The starting design is a 114-residue nanobody (VHH) modelled against glutaminyl-tRNA synthetase from Flavobacteriaceae, possibly just one domain of it. Every structure and binding outcome here is a computational prediction, not a measurement.

Target: MKKTVLILGLLFSFIACKKNYTSYNNVQAEASCGQCMFDMDGSGCDLAVKIEEEYYFIEGTAIDDYGDAHADDGFCKAIKKVTISGKAANGKINVSSFKINEE

Starting nanobody: QVQLVESGGGLVQAGGSLRLSCAASGSITRIRWEGWYRQAPGKQRELVAAIYRRGGTDYADSVKGRFTLSRDNAKNTVYLQMNSLKPEDTAVYYCNVFAGTDYWGQGTQVTVSS

The predicted pose of the binder on its target:
Amino acid sequence: MKKTVLILGLLFSFIACKKNYTSYNNVQAEASCGQCMFDMDGSGCDLAVKIEEEYYFIEGTAIDDYGDAHADDGFCKAIKKVTISGKAANGKINVSSFKINEE
Amino acid sequence: QVQLVESGGGLVQAGGSLRLSCAASGSITRIRWEGWYRQAPGKQRELVAAIYRRGGTDYADSVKGRFTLSRDNAKNTVYLQMNSLKPEDTAVYYCNVFAGTDYWGQGTQVTVSS
């Protein structure tokens, strides 16, 4: 093993830990109350999204922005399909777009 | 078969207090949240207060600071303490438990006279 390969591997490890995030662009996902419907941590009822097998609390919009959350079709009672864009890190997604799919 | 039974409604003068109780006749598993709705004649039913499984609460803006929701898990009972009552609080108050499906009480009338 050459010394150059070891040094490069260590540098990548340090860099990867500082600015790691996942970008999503117009992906299909499921949104609901994170704590109530997705069993996420916390005591309240906050808007969250499931993208494949990953769960994120949503930043940039709130559960009450979408009508009565406790109505029959509200996010505290229903899981809704959404189209979402944003940057995800540390269990949160900062959305740049969030649209409830009509279905 | 579980029934929700409300009590504590009635007639009260403005500025007064009432305490509503909602007791379940048996166990409801996997409660996500529970609370109270109200409906005045000719108006849509509205959420008054909700308490979530892990203890967080939400209140309608119109009742914040005046109403307090609490739960006694040993008695399977939810309470709504209503202070500083106003005529606009007049409505039928419904207990609600959500556990993947809704459980509703039959409602209790609260009338606040001026």

Numbering is sequential along each chain, not by an antibody scheme. The nanobody's CDR2 lies along the target stretch from C36 to C45, with Y52 reaching across to target H70. Framework residues Y37 and L47 also meet H70, while W33 in CDR1 and F98 and D102 in CDR3 gather around target K77. Mutations always refer to the nanobody.

## Variant 1: W33D, A50I

W33 rests against target H70, C76 and K77 and hydrogen-bonds to the C76 backbone. A50, in CDR2, touches H70. In this variant, the predicted interaction is greatly weakened, and no reliable pose emerges. Aspartate may bury a charge where a ring lay, or isoleucine may crowd H70.

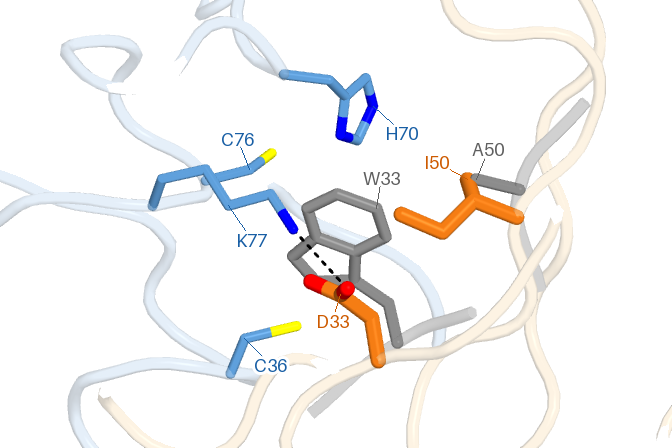
W33D and A50I near target C36, H70, C76 and K77, with old side chains gray, new ones orange and target residues blue. These views use one predicted model apiece and draw its polar contacts as dashes; the text goes by what most predictions agree on, which may be fewer bonds.

## Variant 2: E34M, R54K

E34, in CDR1, has no consistent target contact. R54, in CDR2, hydrogen-bonds to the target M40 backbone and lies against G42 and S43. Upon these mutations, the complex is predicted to form about as readily. K54 repeats arginine's contacts, as suits another long, positive side chain. M34 stays uninvolved, and W33 no longer leans on target C76. Neither mutation is kept.

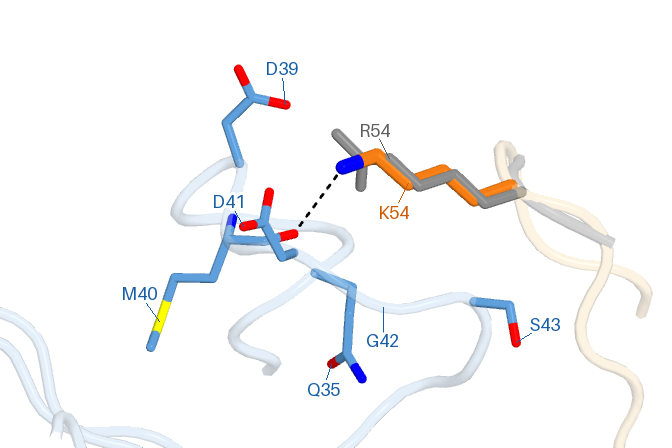
R54K beside target Q35 and D39 through S43.

## Variant 3: G55L, F98Y

G55, in CDR2, grazes target S43, and F98 sits against target K77. According to the prediction, this variant binds far worse than the best design so far. Its placement is uncertain. The CDR2 turn may need glycine's flexibility, or tyrosine's hydroxyl may fit poorly near K77.

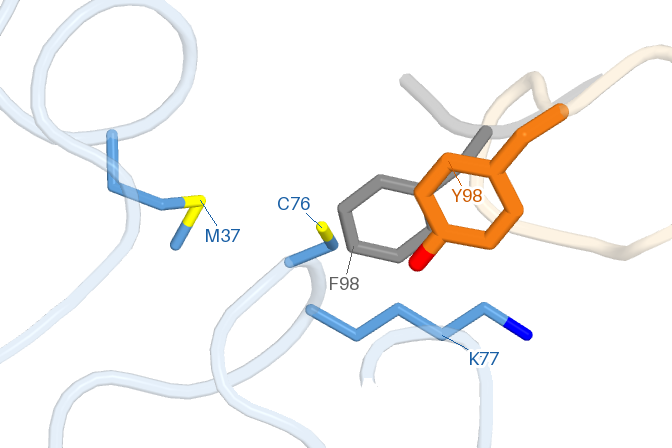
F98Y with target M37, C76 and K77.

## Variant 4: A50V, N96S, F98P

A50 touches target H70, N96 in CDR3 brushes target K77, and F98 lies against that lysine. Predicted binding with these mutations worsens sharply, leaving no dependable pose. Proline could distort CDR3, though the other two changes may contribute.

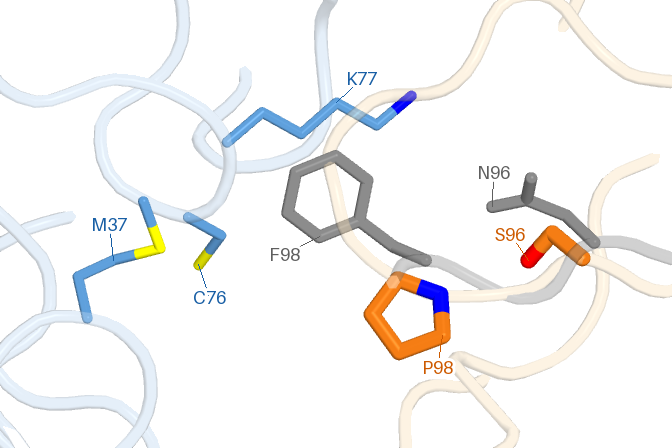
F98P and N96S laid onto the earlier design's pose, near target M37, C76 and K77.

## Variant 5: R32F, Y52L, G55H

R32, in CDR1, touches target C36, and G55 skims S43. Y52 contacts target C36, G44 and C45 and hydrogen-bonds to H70. The modelled variant looks like a far worse binder than the best design so far and finds no convincing position. Losing Y52 is a plausible cause, since leucine has neither its reach nor its hydroxyl, but the mutations cannot be separated.

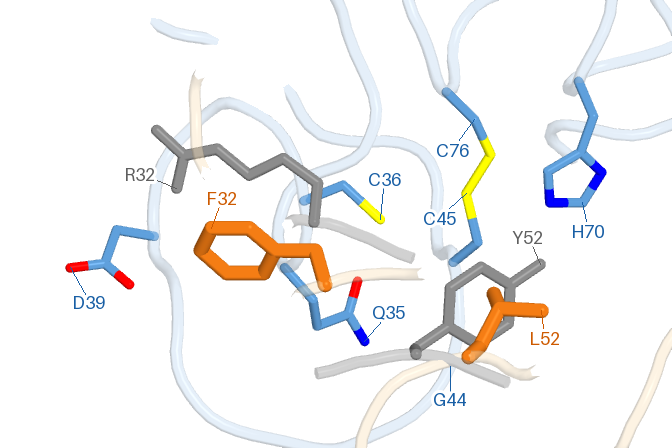
Y52L and R32F among target Q35, C36, D39, G44, C45, H70 and C76.

## Variant 6: R54W, F98Y

R54 hydrogen-bonds to the target M40 backbone, and F98 meets target K77. In this variant, the computed interaction is much weakened, with no trustworthy pose. Tryptophan may be too bulky for the target loop. F98Y, shared with variant 3, is also suspect, though it is never tested alone.

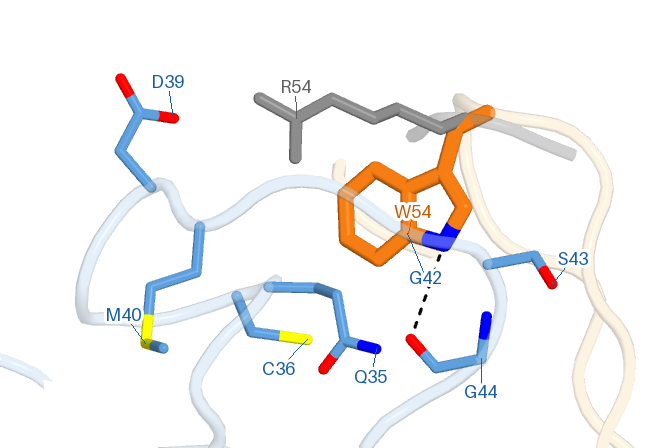
R54W near target Q35, C36, D39, M40 and G42 through G44.

## Variant 7: R32K, G56I

R32 touches target C36, while G56, in CDR2, makes a backbone-to-backbone hydrogen bond with target S43. Upon these mutations, the complex is expected to form less readily, and its geometry is unresolved. Lysine preserves the charge, so the likelier problem is branched isoleucine disturbing the close backbone pairing.

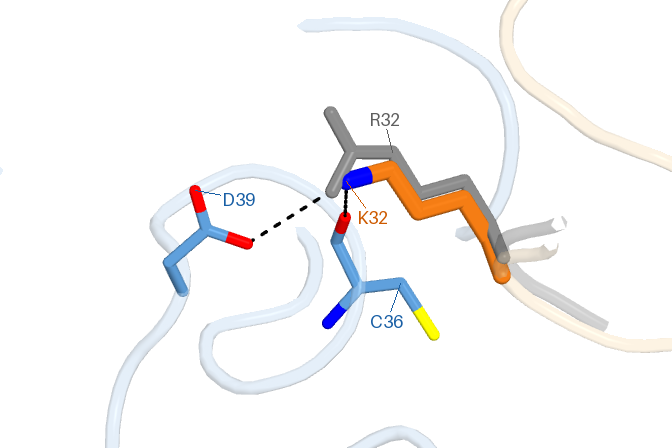
R32K with target C36 and D39.

## Variant 8: R54K, D102N

R54 lies along target M40, G42 and S43. D102 forms a salt bridge with target K77, although it is also near the like-charged D72. According to the prediction, this variant binds far worse than the best design so far, without a settled pose. Since R54K is tolerated in variant 2, suspicion falls on D102N, which removes the charge that pairs with K77.

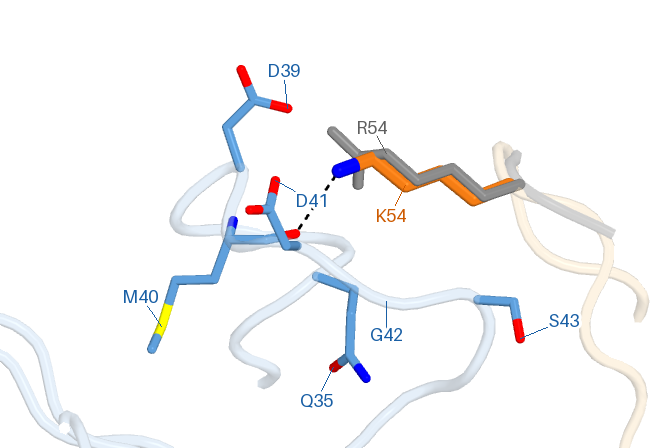
R54K alongside target Q35 and D39 through S43.

## Variant 9: W33L, R54K, D58H

W33 spans target H70, C76 and K77, R54 holds the M40 backbone, and D58, in CDR2, has no regular partner. Predicted binding with these mutations improves greatly, and this becomes the best design so far.

L33 touches only target K77, while H58 settles against H70. K54 hydrogen-bonds to the target D39 and M40 backbones and forms a salt bridge with D39. Nanobody Y37 now rests on H70 and hydrogen-bonds to K77, and R53 reaches C36. Y52 no longer presses against H70. R54K brings no gain in variant 2, so the smaller residue at 33, the new histidine, or both may let the interface seat better.

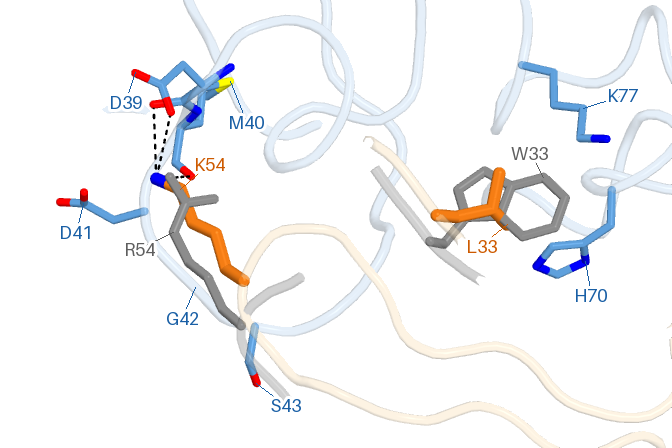
R54K and W33L with target D39 through S43, H70 and K77.

## Variant 10: H58A, N96A

H58 lies against target H70, and N96 now hydrogen-bonds to target K77. The modelled variant looks like a far worse binder than the best design so far, with no credible pose. Alanine offers neither the ring nor the amide, so either loss could be responsible.

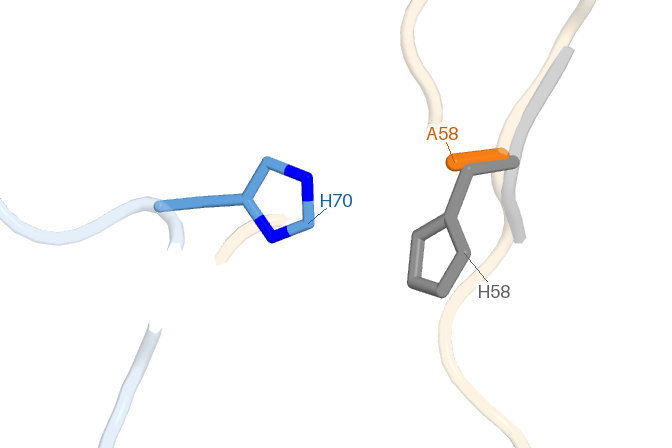
H58A laid onto the earlier design's pose, beside target H70.

## Variant 11: L33V, G55D

L33 touches target K77, and G55 only just reaches S43. In this variant, the predicted interaction is severely weakened and its arrangement is unclear. Valine may fall short of K77. Aspartate may strain the turn, consistent with the earlier G55 replacements, or be repelled by the acidic target loop.

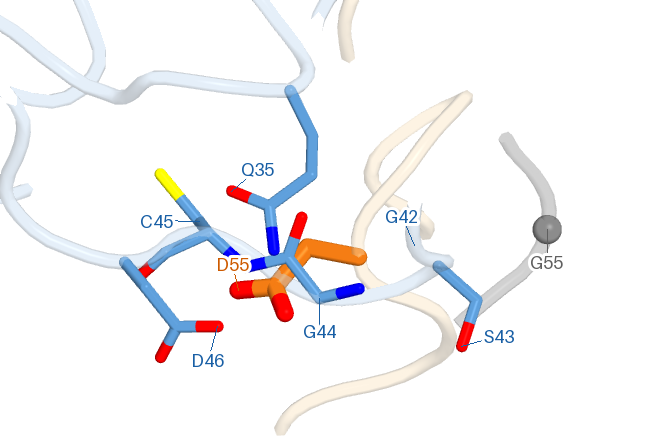
G55D laid onto the earlier design's pose, near target Q35 and G42 through D46.

## Variant 12: R32L, R53H, F98E

R32 now touches target M37. R53, in CDR2, contacts target C36 and forms a salt bridge with D39, while F98 lies against M37 and K77. Upon these mutations, the complex is predicted to form far less readily, and no firm pose appears. Removing two positive charges and adding a negative one may suit this acidic region poorly, and glutamate is an unlikely partner for M37.

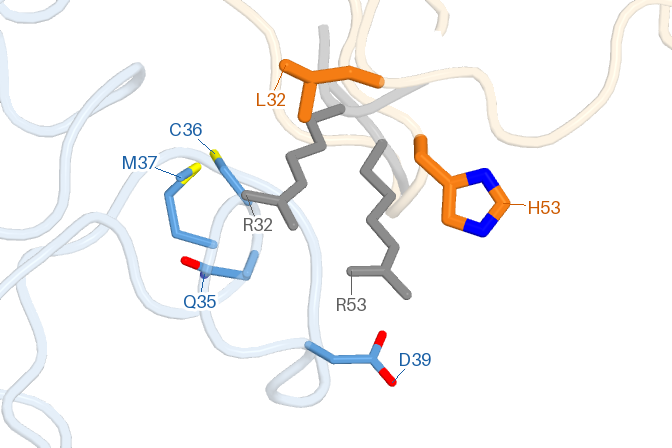
R32L and R53H with target Q35, C36, M37 and D39.

## Variant 13: K54L, D102T

K54 engages target D39 and the M40 backbone, and D102 pairs with target K77. According to the prediction, this variant binds worse than the best design so far. L54 rests against target D41 and G42, and T102 has no lasting contact. R53 gains hydrogen bonds to the target Q35 and M40 backbones, and Y52 leans on H70 in place of Y37. These shifts apparently do not offset the lost salt bridges.

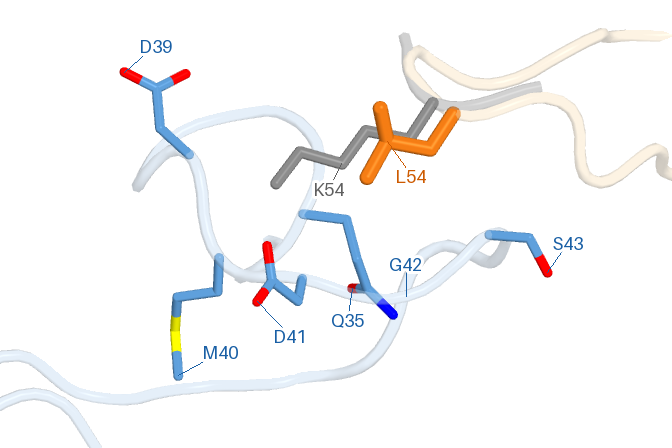
K54L beside target Q35 and D39 through S43.

## Variant 14: R53L, F98L

R53 contacts target C36 and pairs with D39, while F98 touches target M37 and K77. Predicted binding with these mutations improves, making this the best design so far. L53 retains C36 and L98 retains K77. Nanobody R30 takes up a salt bridge with D39, and R32 hydrogen-bonds to the C36 backbone, while L33 and Y37 let go of K77. Leucine at 98 may fit more easily while staying nonpolar, but the contacts do not clearly explain the gain.

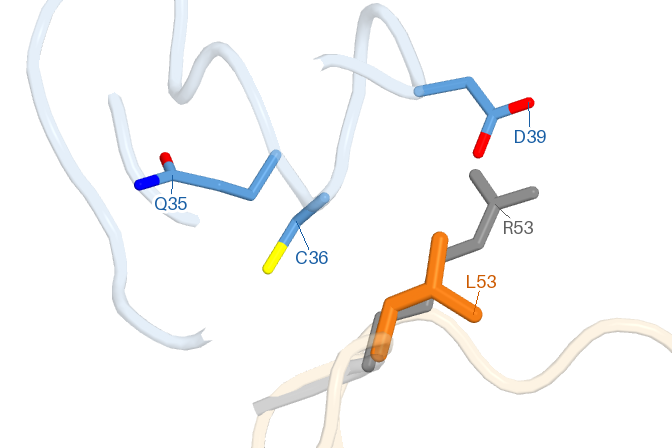
R53L near target Q35, C36 and D39.

## Variant 15: G56L, D102G

G56 pairs with the target S43 backbone, and D102 with the K77 side chain. The modelled variant looks like a far worse binder than the best design so far and cannot be placed reliably. Both changes echo earlier losses: bulk at 56 may disrupt the backbone pairing, and glycine cannot make the salt bridge.

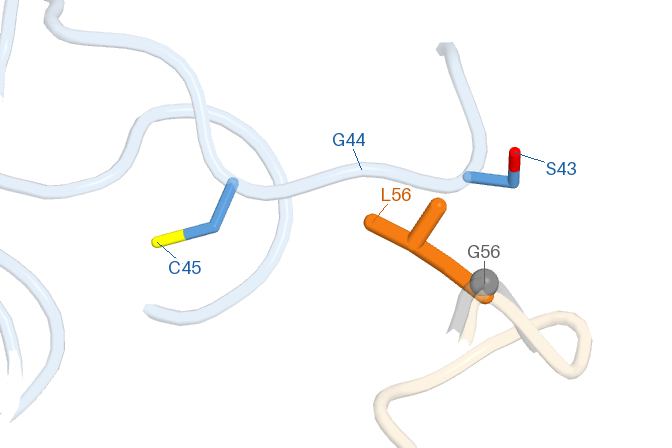
G56L laid onto the earlier design's pose, beside target S43, G44 and C45.

## Variant 16: R32N, L53R

R32 hydrogen-bonds to the target C36 backbone and touches M37, while L53 rests on C36. In this variant, the predicted interaction is strengthened, and both mutations are kept. N32 preserves arginine's contacts with a shorter, neutral side chain. The restored R53 touches C36 and takes back the D39 salt bridge from R30. Its return suggests that F98L drove the gain in variant 14, though that mutation is never isolated.

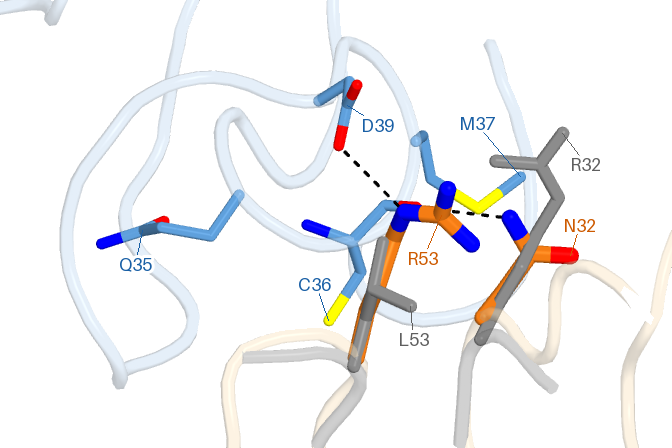
L53R and R32N with target Q35, C36, M37 and D39.

## The final design and the target's preferences

Variant 16 is the best overall. It carries R32N, W33L, R54K, D58H and F98L, has a confidently modelled interface, and is predicted to bind far better than the start.

Final nanobody: QVQLVESGGGLVQAGGSLRLSCAASGSITRINLEGWYRQAPGKQRELVAAIYRKGGTHYADSVKGRFTLSRDNAKNTVYLQMNSLKPEDTAVYYCNVLAGTDYWGQGTQVTVSS

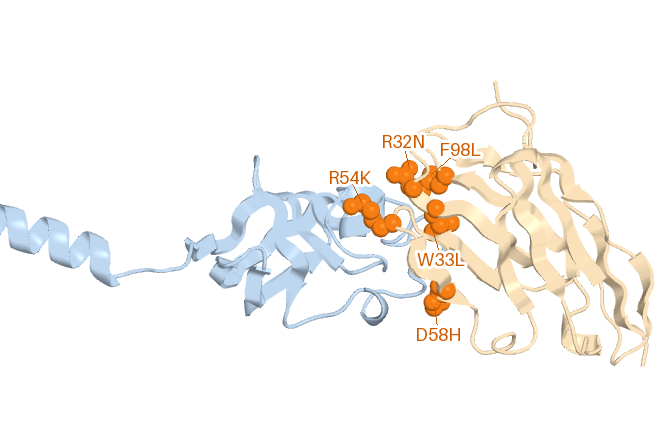
The final complex, with the target pale blue, the nanobody pale orange and side chains that differ from the start as orange spheres.

Along the target's C36 to C45 stretch, the predictions favor positive side chains at nanobody positions 53 and 54 facing D39, although leucine is tolerated at 53. They favor a hydrogen-bonding residue at 32 for the C36 backbone, tyrosine at 52 bridging to H70, and glycines at 55 and 56 beside S43.

Target H70 is best served in these models by Y37, L47 and H58 around it. Near target K77, the predictions favor leucine at 33 and 98, an amide at 96 and a negative charge at 102. Framework R45 adds a salt bridge to target D72.

Predicted binding falls in every variant that enlarges A50, replaces either CDR2 glycine, removes the charge at 54 or 102, or puts tyrosine, proline or glutamate at 98. These changes always come with others, so the predictions advise against them without establishing the cost of any one alone.